The target is DHW82_03465, a Spirochaetota protein from the uncharacterised family UPF0102, and the sequence shown may be only one of its domains. The binder is a 69-residue minibinder made of helices. Every structure and every binding outcome described here is a computer prediction, not a laboratory measurement.

Target sequence: MKTQKQILGAKGEGEALSFLIKNGYTILEKNLFLRFTEIDLIAKKDEVICFFEIKTRKNNNFGEGWESVSKRKIYKIQKASEIYTQNKFQDKDVRIGILSILYTGEKTQIEIFWYE

Starting binder sequence: NNFKLLDEEDEEEEKEKFIQMLARLLKRAMKEAGMSPEEKERYIQRYIRKELKGDYSPKEVKRLKRLAL

In silico complex, binder last:
């Protein structure tokens, strides 16, 4: 039986994984540390290798700074993606996106914002 | 050689891609929160001040606001 901490700690990631699988993604990596940065999720859909940064937010009243998106983090993900794909996915396109998870107390809303 | 010029153009292109993505994210977030026009303006100004921390020019900030609002 999982502890309450283990269940709570995985909540956002579990919902992201379920969303991606339901939408036809194959999960390749979770929390991969590469090139001095952590990639939250790597998944494949339609011959595209997608790199996701997960951002969670609670309730509809936006707090402050929780959805911070850093251009520097995006740059680090870009560099990691080049290394990750150079040998085994070299014929595949790459996409980078923010996987946004909103908890409203009644439902969870998930949306991807692509860096393109 | 022209590496410095290319680096500056690449930085401008990457900033524009980032601004475009950020605008879409913020616009959706403000819509889901049901913000009034005044709340959206205050939210964007606070976001720029806290999260962008002066890394973007007034022109880039103005463009972000135009795209998100």
């Amino acid at each position: 039986m999982k502890t309450q901490k283990q269940i709570l700690g995985a909540k956002g990631e579990g919902e992201a994984l379920s969303f991606l699988i339901k939408n036809g993604y194959t999960i390749l990596e979770k929390n991969l540390f590469l090139r001095f940065t952590e990639i939250d999720l790597i998944a494949k859909k339609d011959e595209v290798i997608c790199f996701f940064e997960i951002k969670t937010r609670k309730n509809n009243n936006f707090g402050e700074g929780w959805e911070s998106v850093s251009k520097r983090k995006i740059y680090k993900i870009q560099k990691a993606s080049e290394i990750y794909t150079q040998n085994k996915f070299q014929d595949k396109d790459v996409r980078i996106g923010i996987l946004s998870i909103l908890y409203t107390g009644e439902k969870t809303q998930i949306e991807i914002f692509w860096y393109e | 050689n022209n590496f410095k010029l290319l680096d500056e153009e690449d930085e401008e292109e990457e900033k524009e891609k980032f601004i475009q993505m950020l605008a879409r994210l913020l616009k959706r977030a403000m819509k889901e929160a049901g913000m009034s026009p005044e709340e959206k303006e205050r939210y964007i100004q606070r976001y720029i001040r806290k999260e962008l921390k002066g890394d973007y020019s007034p022109k880039e900030v103005k463009r972000l606001k135009r795209l998100a609002l």

The target site mixes greasy and charged surface. Strand residues Ile98, Leu102, Phe113 and Trp114 offer hydrophobic contact, with Arg57 and Glu111 nearby. A helix contributes Lys71, Ile74, Tyr75 and Gln78, and loops add Phe62, Trp66, Val69 and Ser70. The binder's first helix makes most of the starting contacts, and its second helix reaches Glu64 and Ser68. The starting design is the first incumbent, the one to beat.

What happens with E14V/A29D/R46G? In the binder's first helix, the Glu14 side chain hydrogen-bonds to target Gln78 and Tyr115, and its backbone also bonds to Tyr115. Ala29 sits lightly near Arg57 and Phe62. In the second helix, Arg46 forms a salt bridge with target Glu64.

Result: the variant is far inferior by the score, and the incumbent stays. The model settles on no reliable placement, so new contacts can't be read. One likely factor is that glycine has no side chain to pair with Glu64, though three mutations change together.

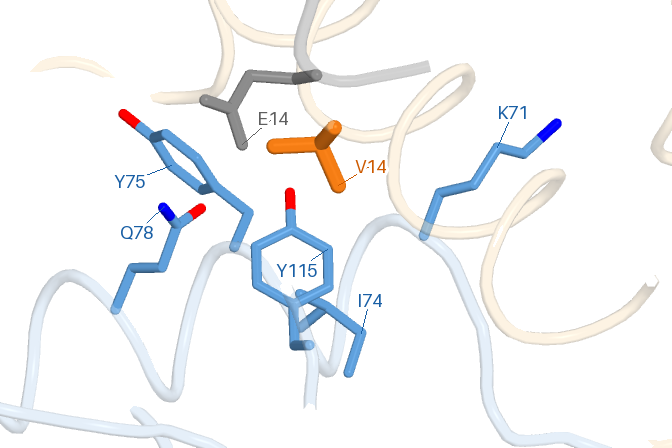
Binder mutation E14V beside target Lys71, Ile74, Tyr75, Gln78 and Tyr115, with the old side chain gray, the new one orange and the target's residues blue. Dashes in these pictures mark polar contacts in a single prediction; only those that persist from model to model count as bonds in the text.

Can the first helix take E14W/L25Y/R28N? Glu14 has the hydrogen bonds just described. Binder Leu25 lies against target Ile98 and Phe113, while Arg28 pairs with Glu111 and also covers Phe113.

Result: this variant too is far inferior by the score, so the incumbent is unchanged. Again there is no trustworthy pose to inspect. Neutral asparagine cannot replace arginine's salt bridge to Glu111, which may contribute, but the larger residues at 14 and 25 are not tested separately.

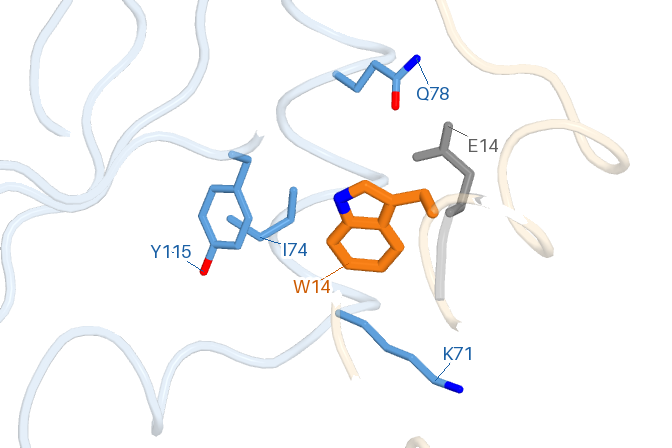
Binder mutation E14W beside target Lys71, Ile74, Gln78 and Tyr115.

What do K17R/E32D/E51H do? Binder Lys17 lies along target Tyr115 and Glu116, and Glu32 rests on Leu102. In the second helix, Glu51 touches Ser68 and hydrogen-bonds to it.

Result: the variant is superior by the score and becomes the incumbent. Arg17 keeps its neighbors and adds a side-chain hydrogen bond to the backbone of Glu116. Asp32 still meets Leu102 and now forms a salt bridge with Arg57. His51 stays against Ser68 without the hydrogen bond, and Phe18 loses Tyr115. The added polar contacts probably help, but their shares are unknown.

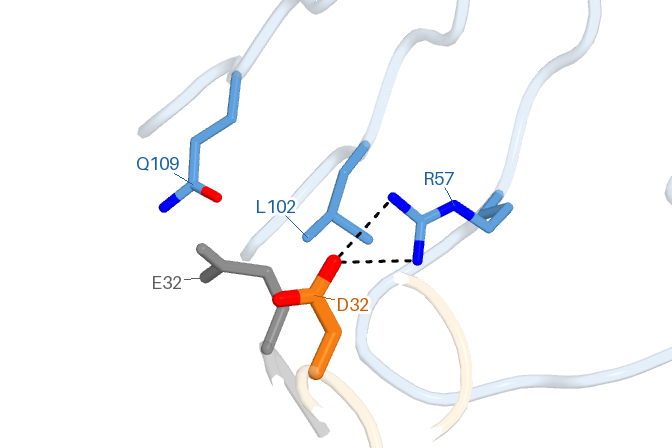
Binder mutation E32D near target Arg57, Leu102 and Gln109.

How does the incumbent respond to E14F/R24K/A29I? Glu14 now hydrogen-bonds to target Tyr115 through both side chain and backbone. Arg24 covers Phe113, and its side chain bonds to the backbone of Trp114. Ala29 touches Arg57.

Result: superior by the score, and these three mutations are carried forward. Phe14 reaches Lys71, Ile74, Tyr75 and Tyr115, while Ile29 touches Trp66 as well as Arg57. Lys24 keeps Phe113 but gives up the hydrogen bond. There are other costs: Leu25 loses Ile98, and Lys15 now sits near the like charge of Lys71. The larger hydrophobic surface at 14 and 29 plausibly outweighs them.

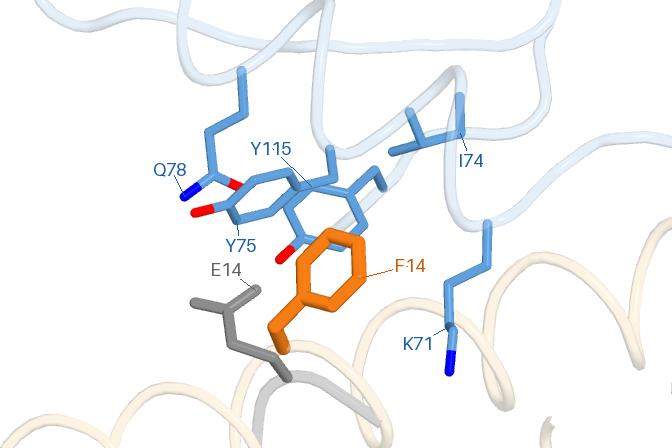
Binder mutation E14F among target Lys71, Ile74, Tyr75, Gln78 and Tyr115.

Are R17K/F18M/K24R interchangeable with what is there? Binder Arg17 lies along target Tyr115 and Glu116, Phe18 covers Val69, Ser70, Lys71 and Ile74, and Lys24 rests on Phe113.

Result: the variant is level with the incumbent by the score, and the incumbent stays. Lys17 keeps both neighbors. Met18 gives up Val69 and Ser70 but meets Tyr115, and Arg24 regains the side-chain bond to the backbone of Trp114. These are conservative swaps in charge or hydrophobicity, which fits the small net effect.

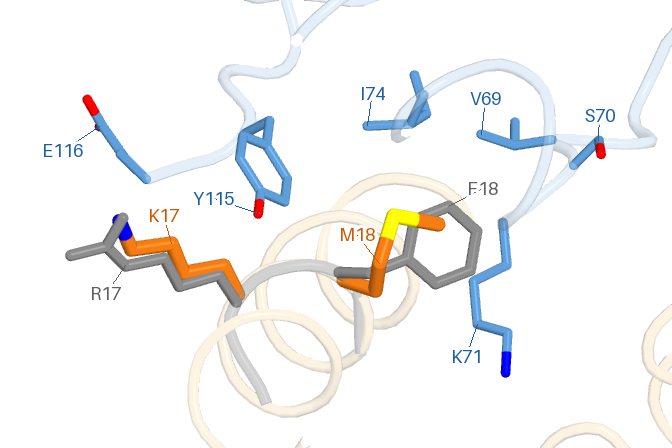
Binder mutations F18M and R17K beside target Val69, Ser70, Lys71, Ile74, Tyr115 and Glu116.

What follows from K24Q/E39D/D55L? Lys24 covers target Phe113, Glu39 has no steady partner, and loop residue Asp55 hydrogen-bonds to Lys71 through its own backbone.

Result: far inferior by the score, leaving the incumbent in place. Gln24 and Leu55 retain only faint contact with Phe113 and Lys71, and Asp39 still has no steady partner. Swapping an acidic residue for a neutral one near Lys71 may hurt, but the drop cannot be pinned on one mutation.

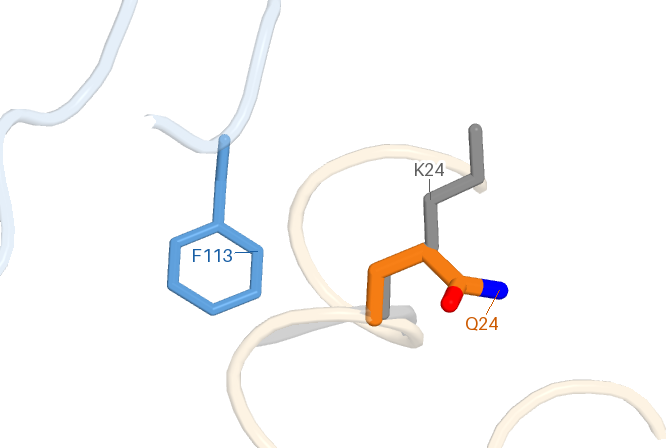
Binder mutation K24Q beside target Phe113.

Do N1M/N2D/Y56A matter at the binder's edges? Asn1 and Asn2, at the start of the chain, have no steady target contact. Tyr56, in a loop, touches Lys71.

Result: superior by the score, so this variant is the new incumbent. Met1 meets target Lys71 and Tyr75, Asp2 remains without a steady partner, and Ala56 nearly lets go of Lys71. Elsewhere, Phe3 reaches Tyr75, the Tyr47 side chain bonds to the backbone of Val69, and Glu60 forms a salt bridge with Lys71. Met1's hydrophobic side chain probably suits Tyr75 better than polar asparagine, though the wider shift prevents assigning credit.

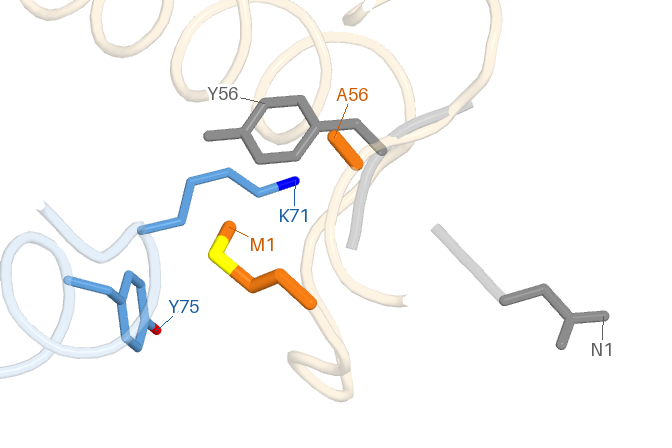
Binder mutations N1M and Y56A near target Lys71 and Tyr75, with the old binder laid onto the new pose.

Can the interface absorb K15Q/F18Q/Y43V? Lys15 only grazes target Lys71, and Tyr43 only grazes Trp66. Phe18 has much more to lose, touching Val69, Ser70, Lys71 and Ile74.

Result: the variant is far inferior by the score, and the incumbent holds. No dependable pose emerges. Polar glutamine is a poor substitute for phenylalanine's hydrophobic contact, making position 18 a reasonable suspect, not a proven cause.

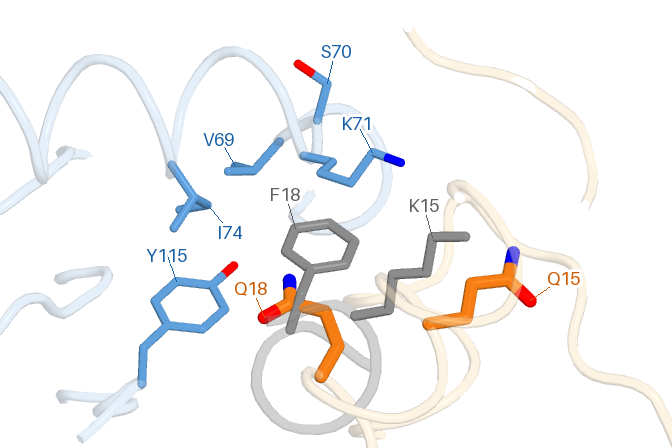
Binder mutations F18Q and K15Q beside target Val69, Ser70, Lys71, Ile74 and Tyr115.

Will F14I/K24E/L25F reshape the contact usefully? Phe14 covers target Lys71, Ile74, Tyr75 and Tyr115, while Lys24 and Leu25 both rest on Phe113.

Result: far inferior by the score, with no change of incumbent. Ile14 keeps only Tyr75. Glu24 still touches Phe113, and Phe25 spreads over Glu67, Val69, Ile98 and Phe113. Leu22 gains Val69, but Met1 loses Lys71 and Phe3 loses Tyr75. The smaller side chain at 14 may cost more than the new contacts return, although the other two mutations could also be responsible.

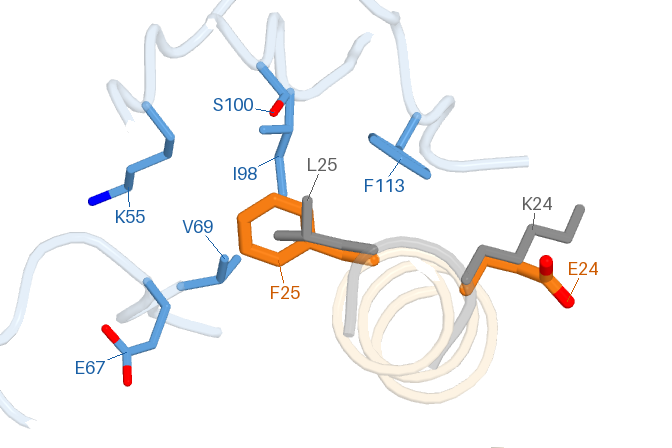
Binder mutations L25F and K24E near target Lys55, Glu67, Val69, Ile98, Ser100 and Phe113.

What becomes of the first helix with L6K/R17Y/M21T? Leu6 touches target Tyr75, and Arg17 touches Tyr115 and Glu116. Met21 meets Ile74, Ile98, Phe113, Trp114 and Tyr115.

Result: by the score, this variant is far inferior, and the incumbent remains. Its placement is too uncertain to yield contacts. Threonine is smaller and more polar than methionine, so weaker hydrophobic contact at 21 is a likely contributor among three changes.

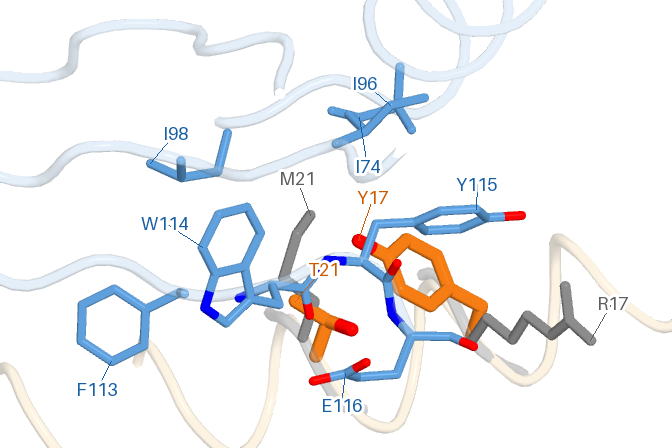
Binder mutations M21T and R17Y near target Ile74, Ile96, Ile98, Phe113, Trp114, Tyr115 and Glu116, with the variant laid onto the earlier design's pose.

Is there room for K15G/I29R/H51N? Lys15 has only slight contact with target Lys71, Ile29 touches Arg57 and Trp66, and His51 rests on Ser68.

Result: level by the score, so the incumbent is kept. Gly15 still grazes Lys71, and Asn51 stays with Ser68. Arg29 leaves Trp66 and sits near the like charge of Arg57, but its side chain hydrogen-bonds to the backbone of Glu67. That bond may offset the repulsion. Other contacts trade places: Leu22 gains Val69 and Leu25 gains Ile98, while Met1 and Phe3 lose Lys71 and Tyr75.

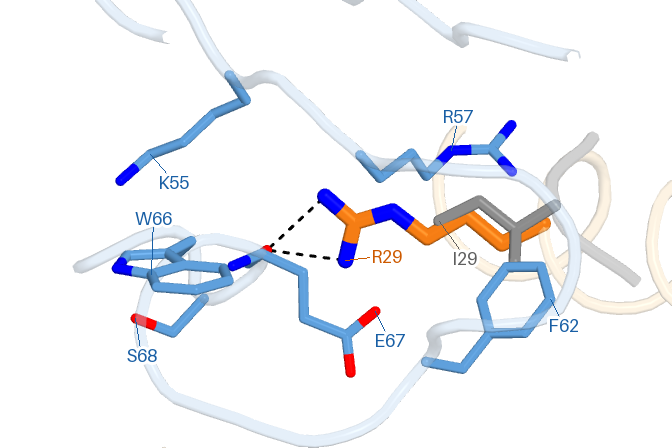
Binder mutation I29R near target Lys55, Arg57, Phe62, Trp66, Glu67 and Ser68.

What about R17L/F18Q/H51Q? Arg17 lies along target Tyr115 and Glu116, Phe18 covers Val69, Ser70, Lys71 and Ile74, and His51 touches Ser68.

Result: far inferior by the score, and the incumbent stands. The predicted pose is again unreliable. Leucine removes a positive charge near Glu116, while glutamine brings polarity to a hydrophobic contact; either could contribute, and the variant does not separate them.

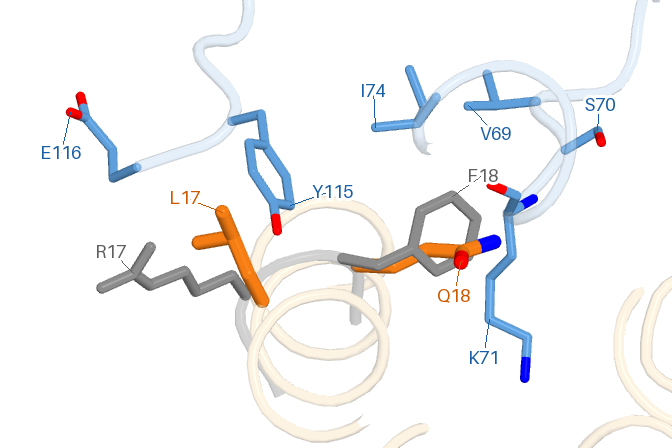
Binder mutations F18Q and R17L near target Val69, Ser70, Lys71, Ile74, Tyr115 and Glu116, with the variant laid onto the earlier design's pose.

Does staying hydrophobic suffice in F18V/I29M/A56I? Phe18 has the same four target neighbors, Ile29 touches Arg57 and Trp66, and Ala56 has only slight contact with Lys71.

Result: the variant is far inferior by the score and is not carried forward. Val18 meets Lys71, Ile74 and Tyr115 but loses Val69 and Ser70. Met29 adds Phe62, Ile56 changes little, and Arg28 comes near the like charge of Arg57. Valine is smaller than either phenylalanine or methionine, so lost coverage at 18 is plausible. The contacts alone don't fully explain so large a drop.

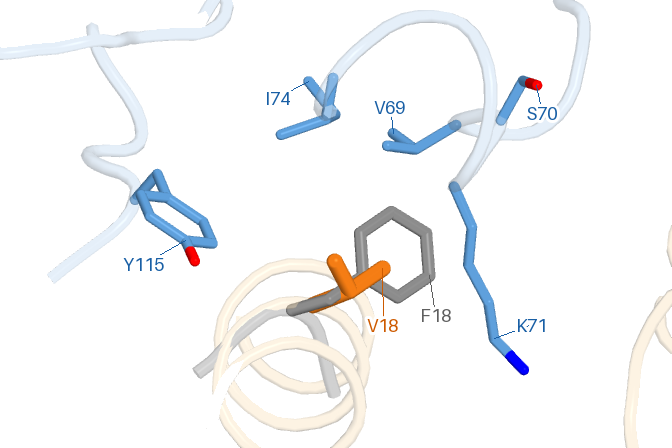
Binder mutation F18V beside target Val69, Ser70, Lys71, Ile74 and Tyr115.

How do F18A/L22Q/Y43K fare? Phe18 covers target Val69, Ser70, Lys71 and Ile74. Leu22 has slight contact with Val69, and Tyr43 with Trp66.

Result: far inferior by the score; the incumbent is retained. No firm pose is available. Alanine leaves much less hydrophobic surface than phenylalanine, which may matter most here, but the polar replacements at 22 and 43 muddy the comparison.

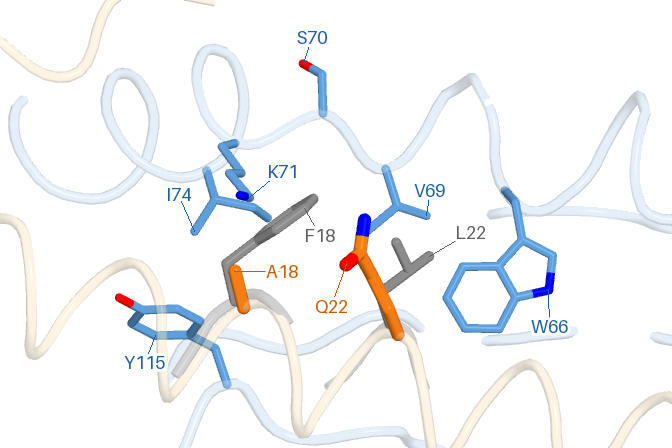
Binder mutations F18A and L22Q near target Trp66, Val69, Ser70, Lys71, Ile74 and Tyr115.

Can the helix tolerate R17Q/L25A/I29K? Arg17 touches target Tyr115 and Glu116, Leu25 rests on Phe113, and Ile29 meets Arg57 and Trp66.

Result: this variant is far inferior by the score, so the incumbent survives. The new contacts cannot be read with confidence. Alanine's smaller side chain probably gives Phe113 less cover, but the lost charge at 17 and the added one at 29 are also candidates.

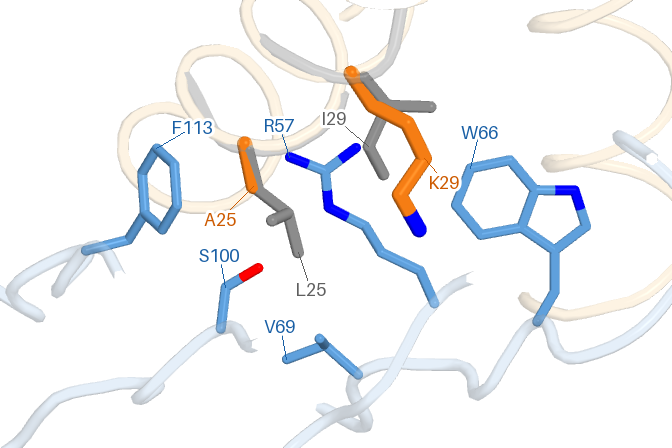
Binder mutations I29K and L25A near target Arg57, Trp66, Val69, Ser100 and Phe113, with the variant laid onto the earlier design's pose.

What does K15G/L25I/Y43F change? Lys15 only grazes target Lys71, Leu25 rests on Phe113, and Tyr43 has slight contact with Trp66.

Result: the variant is superior by the score and becomes the incumbent. Ile25 meets Trp66 and Ile98 as well as Phe113, and Phe43 now touches Phe62 and Gly63. Gly15 still has little contact. Asp55 exchanges its backbone bond to Lys71 for a side-chain bond to that residue's backbone, while Met1 loses Lys71. The extra hydrophobic contact at 25 and 43 is the likeliest benefit, shared between them.

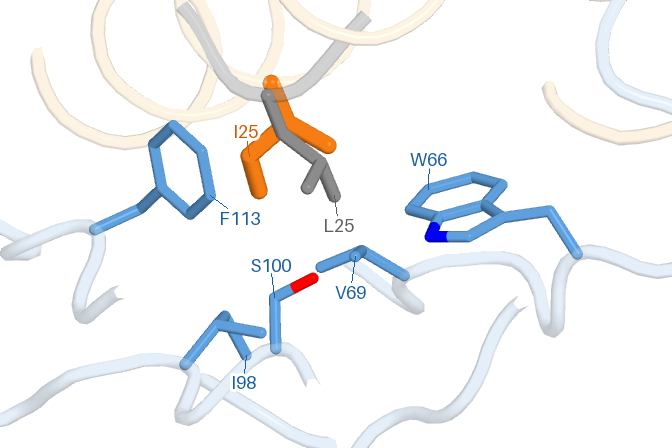
Binder mutation L25I near target Trp66, Val69, Ile98, Ser100 and Phe113.

This last variant is the overall best. It is far superior to the starting design by the score, and its predicted interface is confident.

Final binder sequence: MDFKLLDEEDEEEFGERFIQMLAKILKRIMKDAGMSPEEKERFIQRYIRKHLKGDASPKEVKRLKRLAL

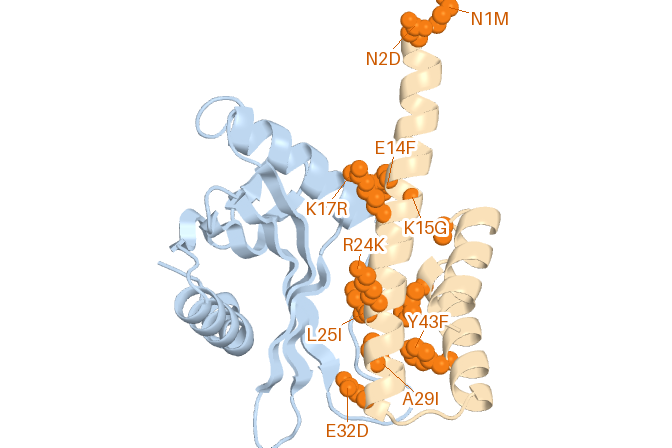
The whole final complex, with the target pale blue, the binder pale orange, and the side chains that differ from the start shown as orange spheres.

What does this target want from a binder? The predictions favor a first helix with a continuous hydrophobic face. Phe14, Phe18, Met21 and Ile25 together cover Ile74, Tyr75, Ile98, Phe113 and Trp114. At 18, methionine looks like a workable alternative, whereas glutamine, alanine and valine appear only in far inferior variants. At 14, the same is true of valine, tryptophan and isoleucine; at 25, of tyrosine, phenylalanine and alanine. Ile29 and Phe43 extend the hydrophobic contact toward Trp66 and Phe62, although arginine at 29 is also tolerated in one combination.

Around that face, charges should match their partners. Arg28 answers Glu111, Asp32 answers Arg57, and Glu60 answers Lys71. Arginine or lysine suits 17, near Glu116, and either also works at 24, against Phe113. Position 15 seems undemanding, since glycine is accepted there twice.

The things to avoid are small or polar replacements in the hydrophobic face and the loss of well-paired charges. Since mutations were always tested in threes, these remain predicted preferences, not proven rules for single residues.